Side-chain swaps in a nanobody against a Sphingomonas Htaa domain protein

The target was an Htaa domain-containing protein from an unclassified Sphingomonas, possibly just one domain of it. Its site combined a helical face, a short stretch of strand and neighbouring loops.

Target sequence: MSEEEGFPGLGWPIRGSFARYVGSLPDGRAALDGAIVASRLCGLVFRLADMGGFDAASGSGVLKFGGRIGFTGHFGMLRLDIAEPWLLIESGAGMLSIAGRSGAEGQDRFDLAAFRIVWSDAAHMEGQGEALALTARGAALFGGAYAEGAELDPFILRLAQ

Starting nanobody: QVQLQESGGGLVQAGGSLRLSCAASGRTSSILRMGWFRQAPGKEREFVAAISSNSDSTNYADSVKGRFTISRDNAKNTVYLQMNSLKPEDTAVYYCAALVRISGDLLALYWGQGTQVTVSS

Predicted structure:
Amino acid sequence: MSEEEGFPGLGWPIRGSFARYVGSLPDGRAALDGAIVASRLCGLVFRLADMGGFDAASGSGVLKFGGRIGFTGHFGMLRLDIAEPWLLIESGAGMLSIAGRSGAEGQDRFDLAAFRIVWSDAAHMEGQGEALALTARGAALFGGAYAEGAELDPFILRLAQ
Amino acid sequence: QVQLQESGGGLVQAGGSLRLSCAASGRTSSILRMGWFRQAPGKEREFVAAISSNSDSTNYADSVKGRFTISRDNAKNTVYLQMNSLKPEDTAVYYCAALVRISGDLLALYWGQGTQVTVSS
């Protein structure tokens, strides 16, 4: 039961090496709001919030997920917030965007990483995002620890229960 | 290595203003964020404000929001903390801090020596 918690949704560890670094800090913390740690403890699931802009027949459009995870460390000097990831997918490629600090929806989004998607079914209801590459703004969100184009971890999509 | 030197502390009456400066030297190109902490007698050191080296991204503790402003002069590798509407509760030693990339995912904090701010009633 706990292994399927959060699905339908986006199973995305973001970047495991970063999460391990934060975990190694004496004051390192990860705070979740609406996002779920999967039963394997290395997985993070953002629940499906809306797929009304997604055309399953083509596998293109907008998929919206909810939830937040906040990483902190170094007495507040290290902060990373990942909130409400959305996938814009077109012709097997996509852009992952997240909400800005002030916004829950709408105008305060920014593009985090480009990706390719590989569907495991003809109905475009299950798939994997790969080759995630940080945008310039995404690199800045990580405080410059990673360059533009640096790879993030793959994600798993499950849109059906 | 990064070295940090604070200046601008002193004695000021409640309601008054002070501006703290922190000049960074050494491997300044590796600095990701600079900021200020403070420590009052008998209390733990607490975060006050921080600014990113490459953007206008700032963070403030709730207790200082609206009264304190952090800014950066990249040409001088210096950050400033403008402290307005000072209260006796703001009395503390203020420390500059720099978050520096060492390698890959590894980051470290460097600290200044601190500068005393005393706000009298």

Numbering runs sequentially along each chain rather than by an antibody scheme. Every structure and effect on binding here was predicted computationally, and none was measured. Each trial applied one or more swaps to the parent sequence, meaning the best nanobody so far.

1. L109S ranked lower than the starting sequence and was dropped. In the binder's CDR3, Leu109 had rested against target Phe75 and Met77, whereas the serine variant could not be placed reliably. A small polar group was probably poor cover for those greasy side chains.

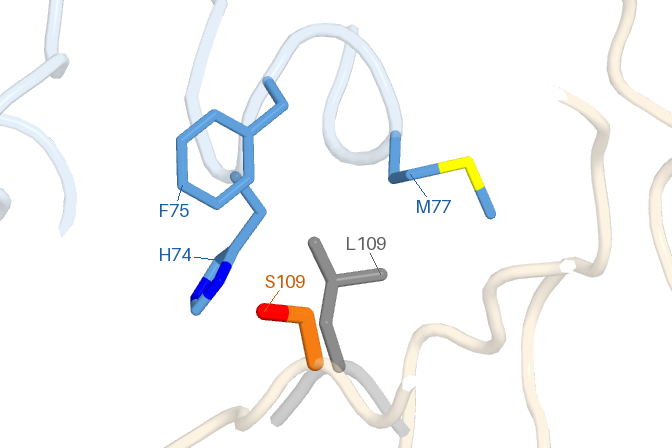
L109S near target His74, Phe75 and Met77, with the old side chain gray, the new one orange and target residues blue. Here and below, any dashes link polar atoms that lie close in one sampled model; the description keeps to bonds found in a majority of the models.

2. G104L+L109R had a strongly negative predicted effect. CDR3 Gly104 had only grazed target Ala145, and the variant had no dependable pose. Putting a charge where Leu109 had met target Phe75 and Met77 was a plausible cause, though the two swaps were not separated.

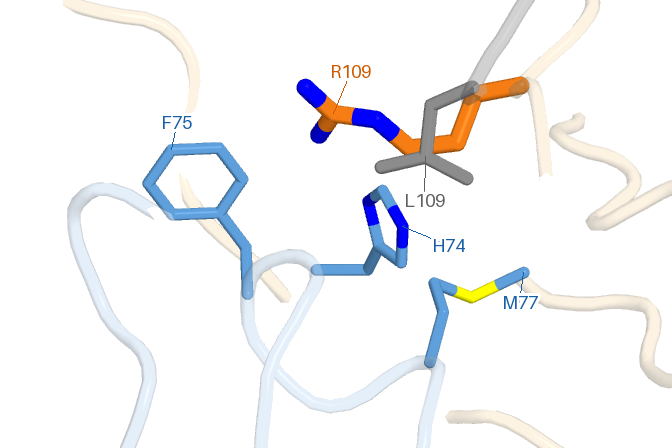
L109R with target His74, Phe75 and Met77.

3. L32Q ranked about level with the parent sequence, which stayed. CDR1 Leu32 had lain against target Gly143 and Gly144. Glutamine kept the Gly144 contact and hydrogen-bonded to the backbone of Gly144 and Ala145, apparently an even trade of packing for polar bonds.

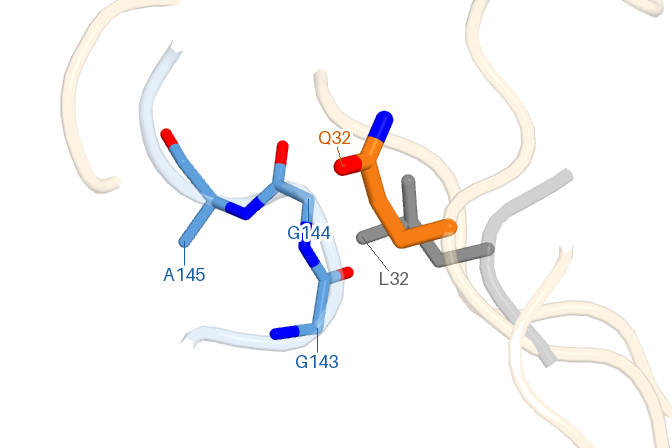
L32Q beside target Gly143, Gly144 and Ala145.

4. G35D+L107I was expected to be a much weaker binder. CDR1 Gly35 had just brushed target Met77, while CDR3 Leu107 had contacted target Tyr21 and Leu78, with a backbone hydrogen bond to Tyr21. No trustworthy pose emerged. Either a carboxylate near methionine or isoleucine's branching close to the backbone could have been responsible.

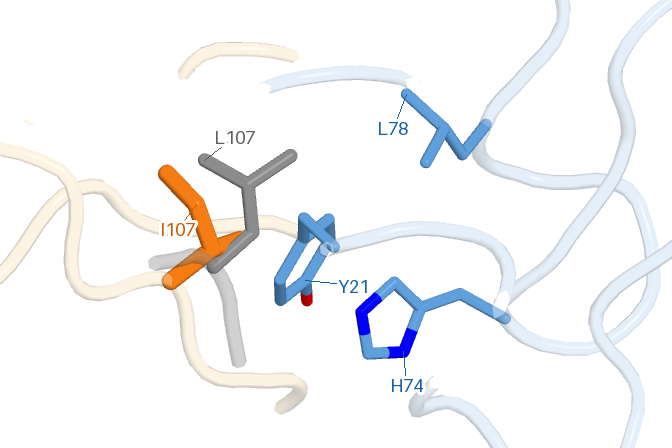
L107I laid onto the earlier design's pose, with target Tyr21, His74 and Leu78.

5. G35A left the ranking essentially unchanged and was not kept. The added methyl group settled against target Met77, but binder Leu32 lost its contact with target Gly143, perhaps cancelling any gain.

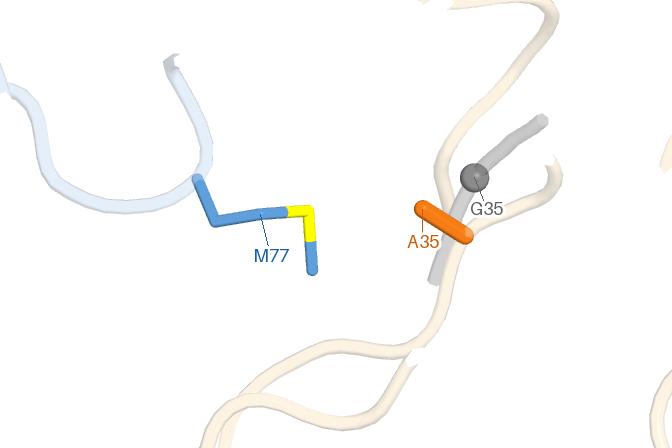
G35A next to target Met77.

6. For L32N+D105N, the predicted effect was negative. CDR3 Asp105 had hydrogen-bonded to target Ser17 and Tyr146 and packed against both and Tyr21, while Leu32 had covered target Gly143 and Gly144. The variant's placement was uncertain. A neutral amide may have accepted bonds from those hydroxyl-bearing residues less well than a carboxylate, although L32N could also have contributed.

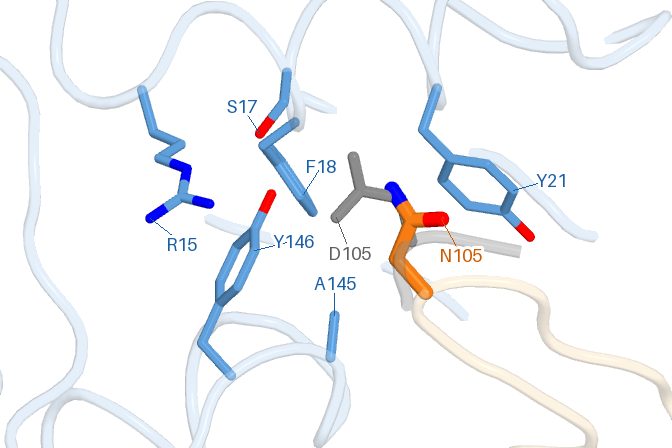
D105N among target Arg15, Ser17, Phe18, Tyr21, Ala145 and Tyr146.

7. D105W ranked far lower, and no convincing binding arrangement was found. Tryptophan is bulky and cannot stand in for aspartate as an acceptor for target Ser17 and Tyr146. This lone swap suggested that the spot called for a compact polar side chain.

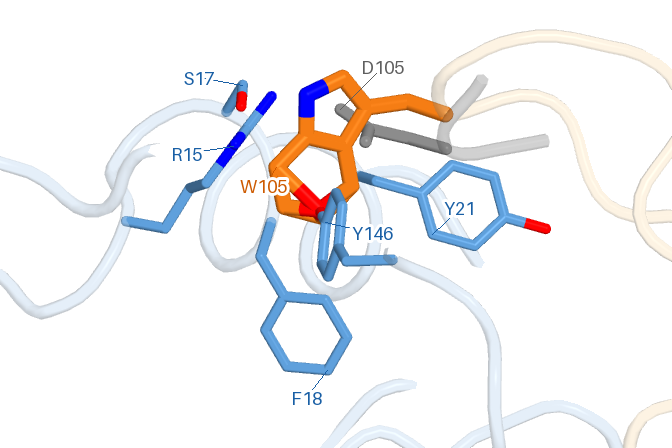
D105W with target Arg15, Ser17, Phe18, Tyr21 and Tyr146.

8. L106E+L107S ranked higher and became the parent sequence. In CDR3, Leu106 had hardly reached target Tyr21, but Glu106 lay against it. Ser107 gave up leucine's packing with target Tyr21 and Leu78, kept the backbone hydrogen bond to Tyr21, added another to target His74, and bonded to both through its side chain. Elsewhere, binder Asp105 gained contact with target Phe18, binder Leu32 lost target Gly143, and binder Arg33 came near the like-charged target Arg79. The new hydrogen bonds plausibly outweighed the costs, but neither swap could be credited alone.

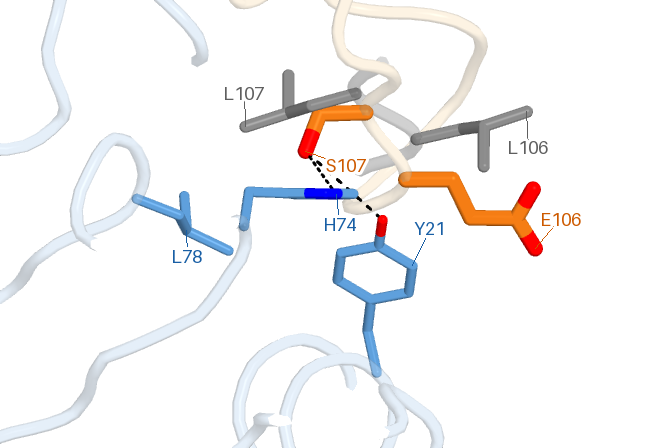
L106E+L107S with target Tyr21, His74 and Leu78.

9. R101K was expected to give a stronger binder and was carried forward. At this CDR3 position, the parent's arginine and the new lysine both hydrogen-bonded to the backbone of target Ala145, while binder Leu32 lost contact with target Gly144. These contacts did not explain the gain.

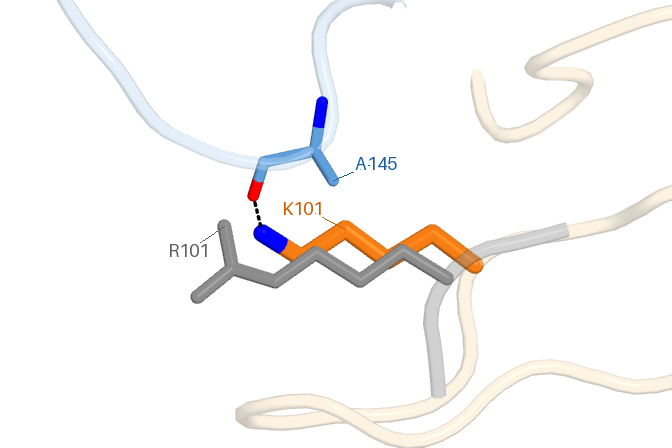
R101K beside target Ala145.

10. G104D had a positive predicted effect and joined the parent sequence. Gly104 had by now only skimmed target Tyr146. Aspartate made similarly faint contact with Arg15, Ala145 and Tyr146, and binder Leu32 regained target Gly144. Attraction to the positive Arg15 may have helped, though Asp104 formed no salt bridge.

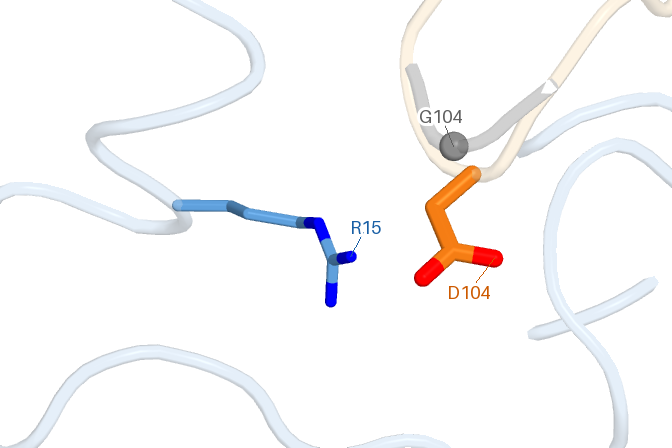
G104D near target Arg15.

11. With S107H the design ranked lower, so serine stayed. Histidine preserved the backbone hydrogen bonds to target Tyr21 and His74 and restored leucine-like packing against Tyr21 and Leu78, but lost serine's side-chain bond to His74. That bond, or simply small size, seemed to matter more than filling space.

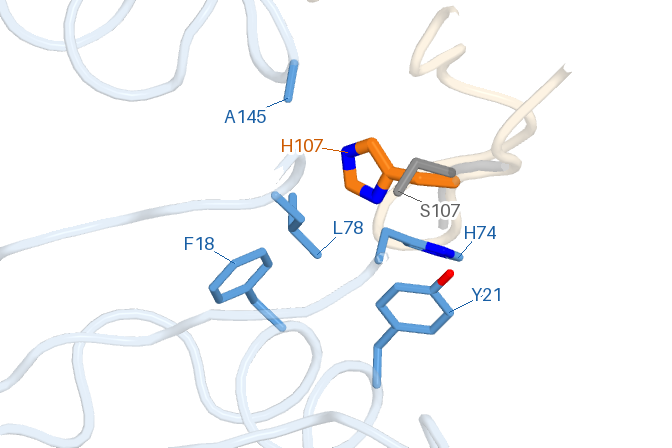
S107H among target Phe18, Tyr21, His74, Leu78 and Ala145.

12. The predicted effect of S57I was neutral, and it was not adopted. CDR2 Ser57 had made no consistent contact, while isoleucine reached target Ala140. A small hydrophobic touch outside the main site apparently added little.

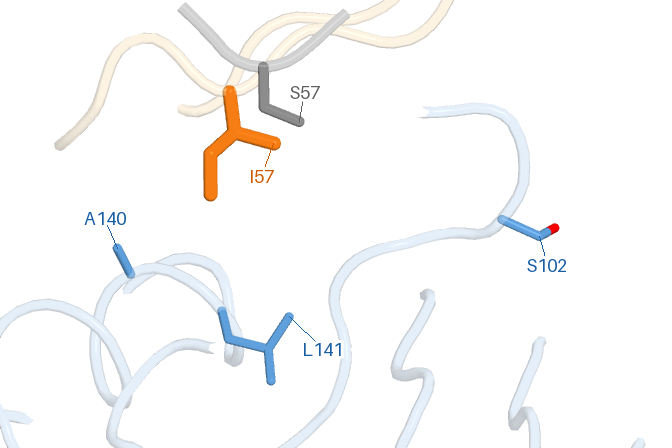
S57I with target Ser102, Ala140 and Leu141.

13. S53W ranked about the same and was left behind. Neither serine nor tryptophan at this CDR2 position engaged the target persistently, which probably explained why the extra bulk made no difference.

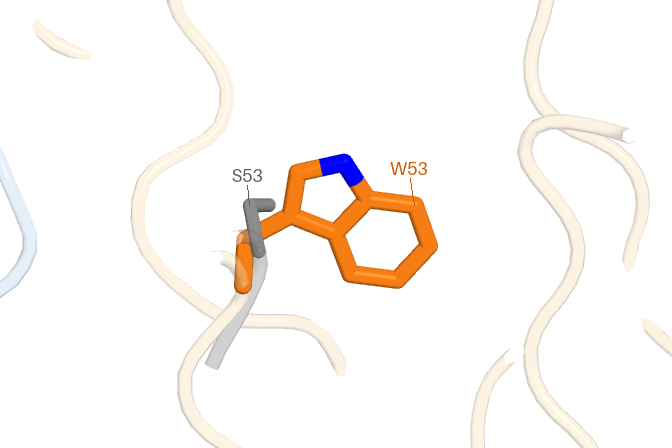
S53W, with no target residue close enough to draw.

14. L99M+D104V was expected to be a weaker binder, leaving the parent sequence in place. In CDR3, Met99 met target His74, Met77 and Leu78 just as leucine had, and Val104 skirted target Arg15, Ala145 and Tyr146 like aspartate. The contacts thus gave no answer; the lost negative charge and methionine's greater flexibility were both candidates.

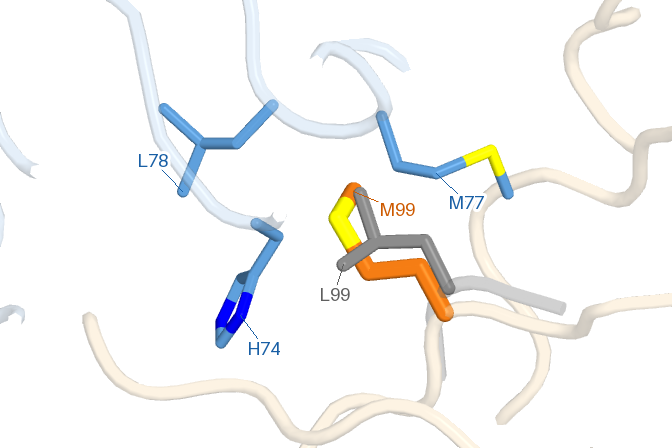
L99M against target His74, Met77 and Leu78.

15. D104F+D105R ranked far lower. In the parent sequence, Asp104 had sat loosely near target Arg15, while Asp105 had formed a salt bridge with it, hydrogen-bonded to Ser17 and Tyr146, and leaned on Phe18. The variant could not be positioned with confidence. Removing both acids and introducing a positive charge near Arg15 probably turned attraction into repulsion, though each swap's share remained unknown.

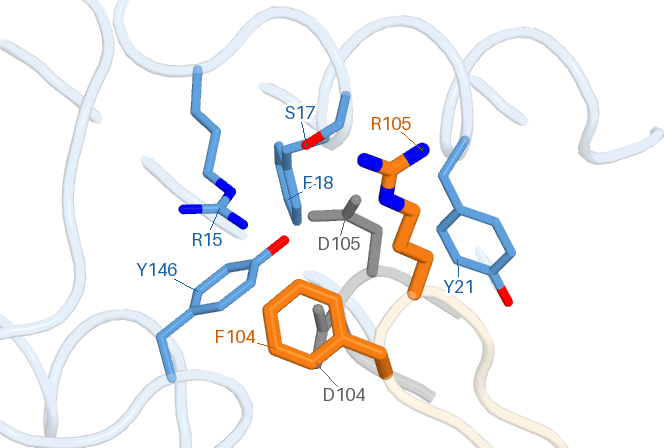
D104F+D105R with target Arg15, Ser17, Phe18, Tyr21 and Tyr146.

The best design came from trial 10 and carried R101K+G104D+L106E+L107S. It ranked far higher than the start, and its interface was predicted with moderate confidence.

Final nanobody: QVQLQESGGGLVQAGGSLRLSCAASGRTSSILRMGWFRQAPGKEREFVAAISSNSDSTNYADSVKGRFTISRDNAKNTVYLQMNSLKPEDTAVYYCAALVKISDDESALYWGQGTQVTVSS

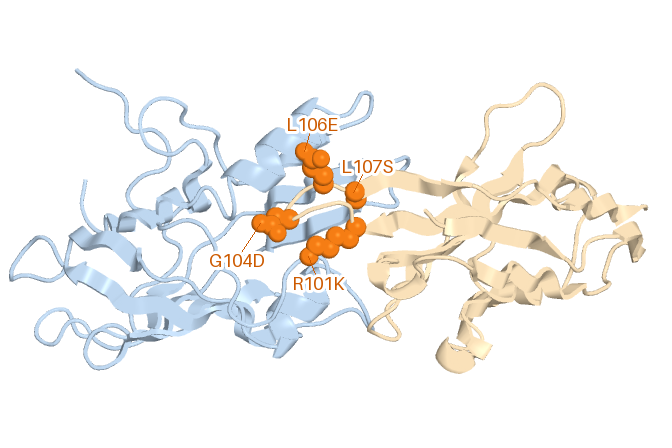
The whole final complex, with the target pale blue, the binder pale orange and side chains that differ from the start as orange spheres.

Overall, the predictions favored a binder with both a hydrophobic and a polar face. On the first, binder Phe37, Leu99, Leu109 and Trp111 together covered target His74, Phe75, Met77 and Leu78, while binder Arg33 bonded to the Met77 backbone. On the second, they favored aspartate at 105 facing target Arg15, Ser17 and Tyr146, another aspartate at 104, and lysine at 101 by target Ala145. At 107 they preferred a small hydrogen-bonding serine facing target Tyr21 and His74, alongside binder Glu106.

The swaps to avoid were serine at 109, tryptophan at 105 and histidine at 107, and probably also arginine at 105 or 109, which was tried only in paired swaps. Single swaps at binder positions 32, 35, 53 and 57 brought no predicted benefit.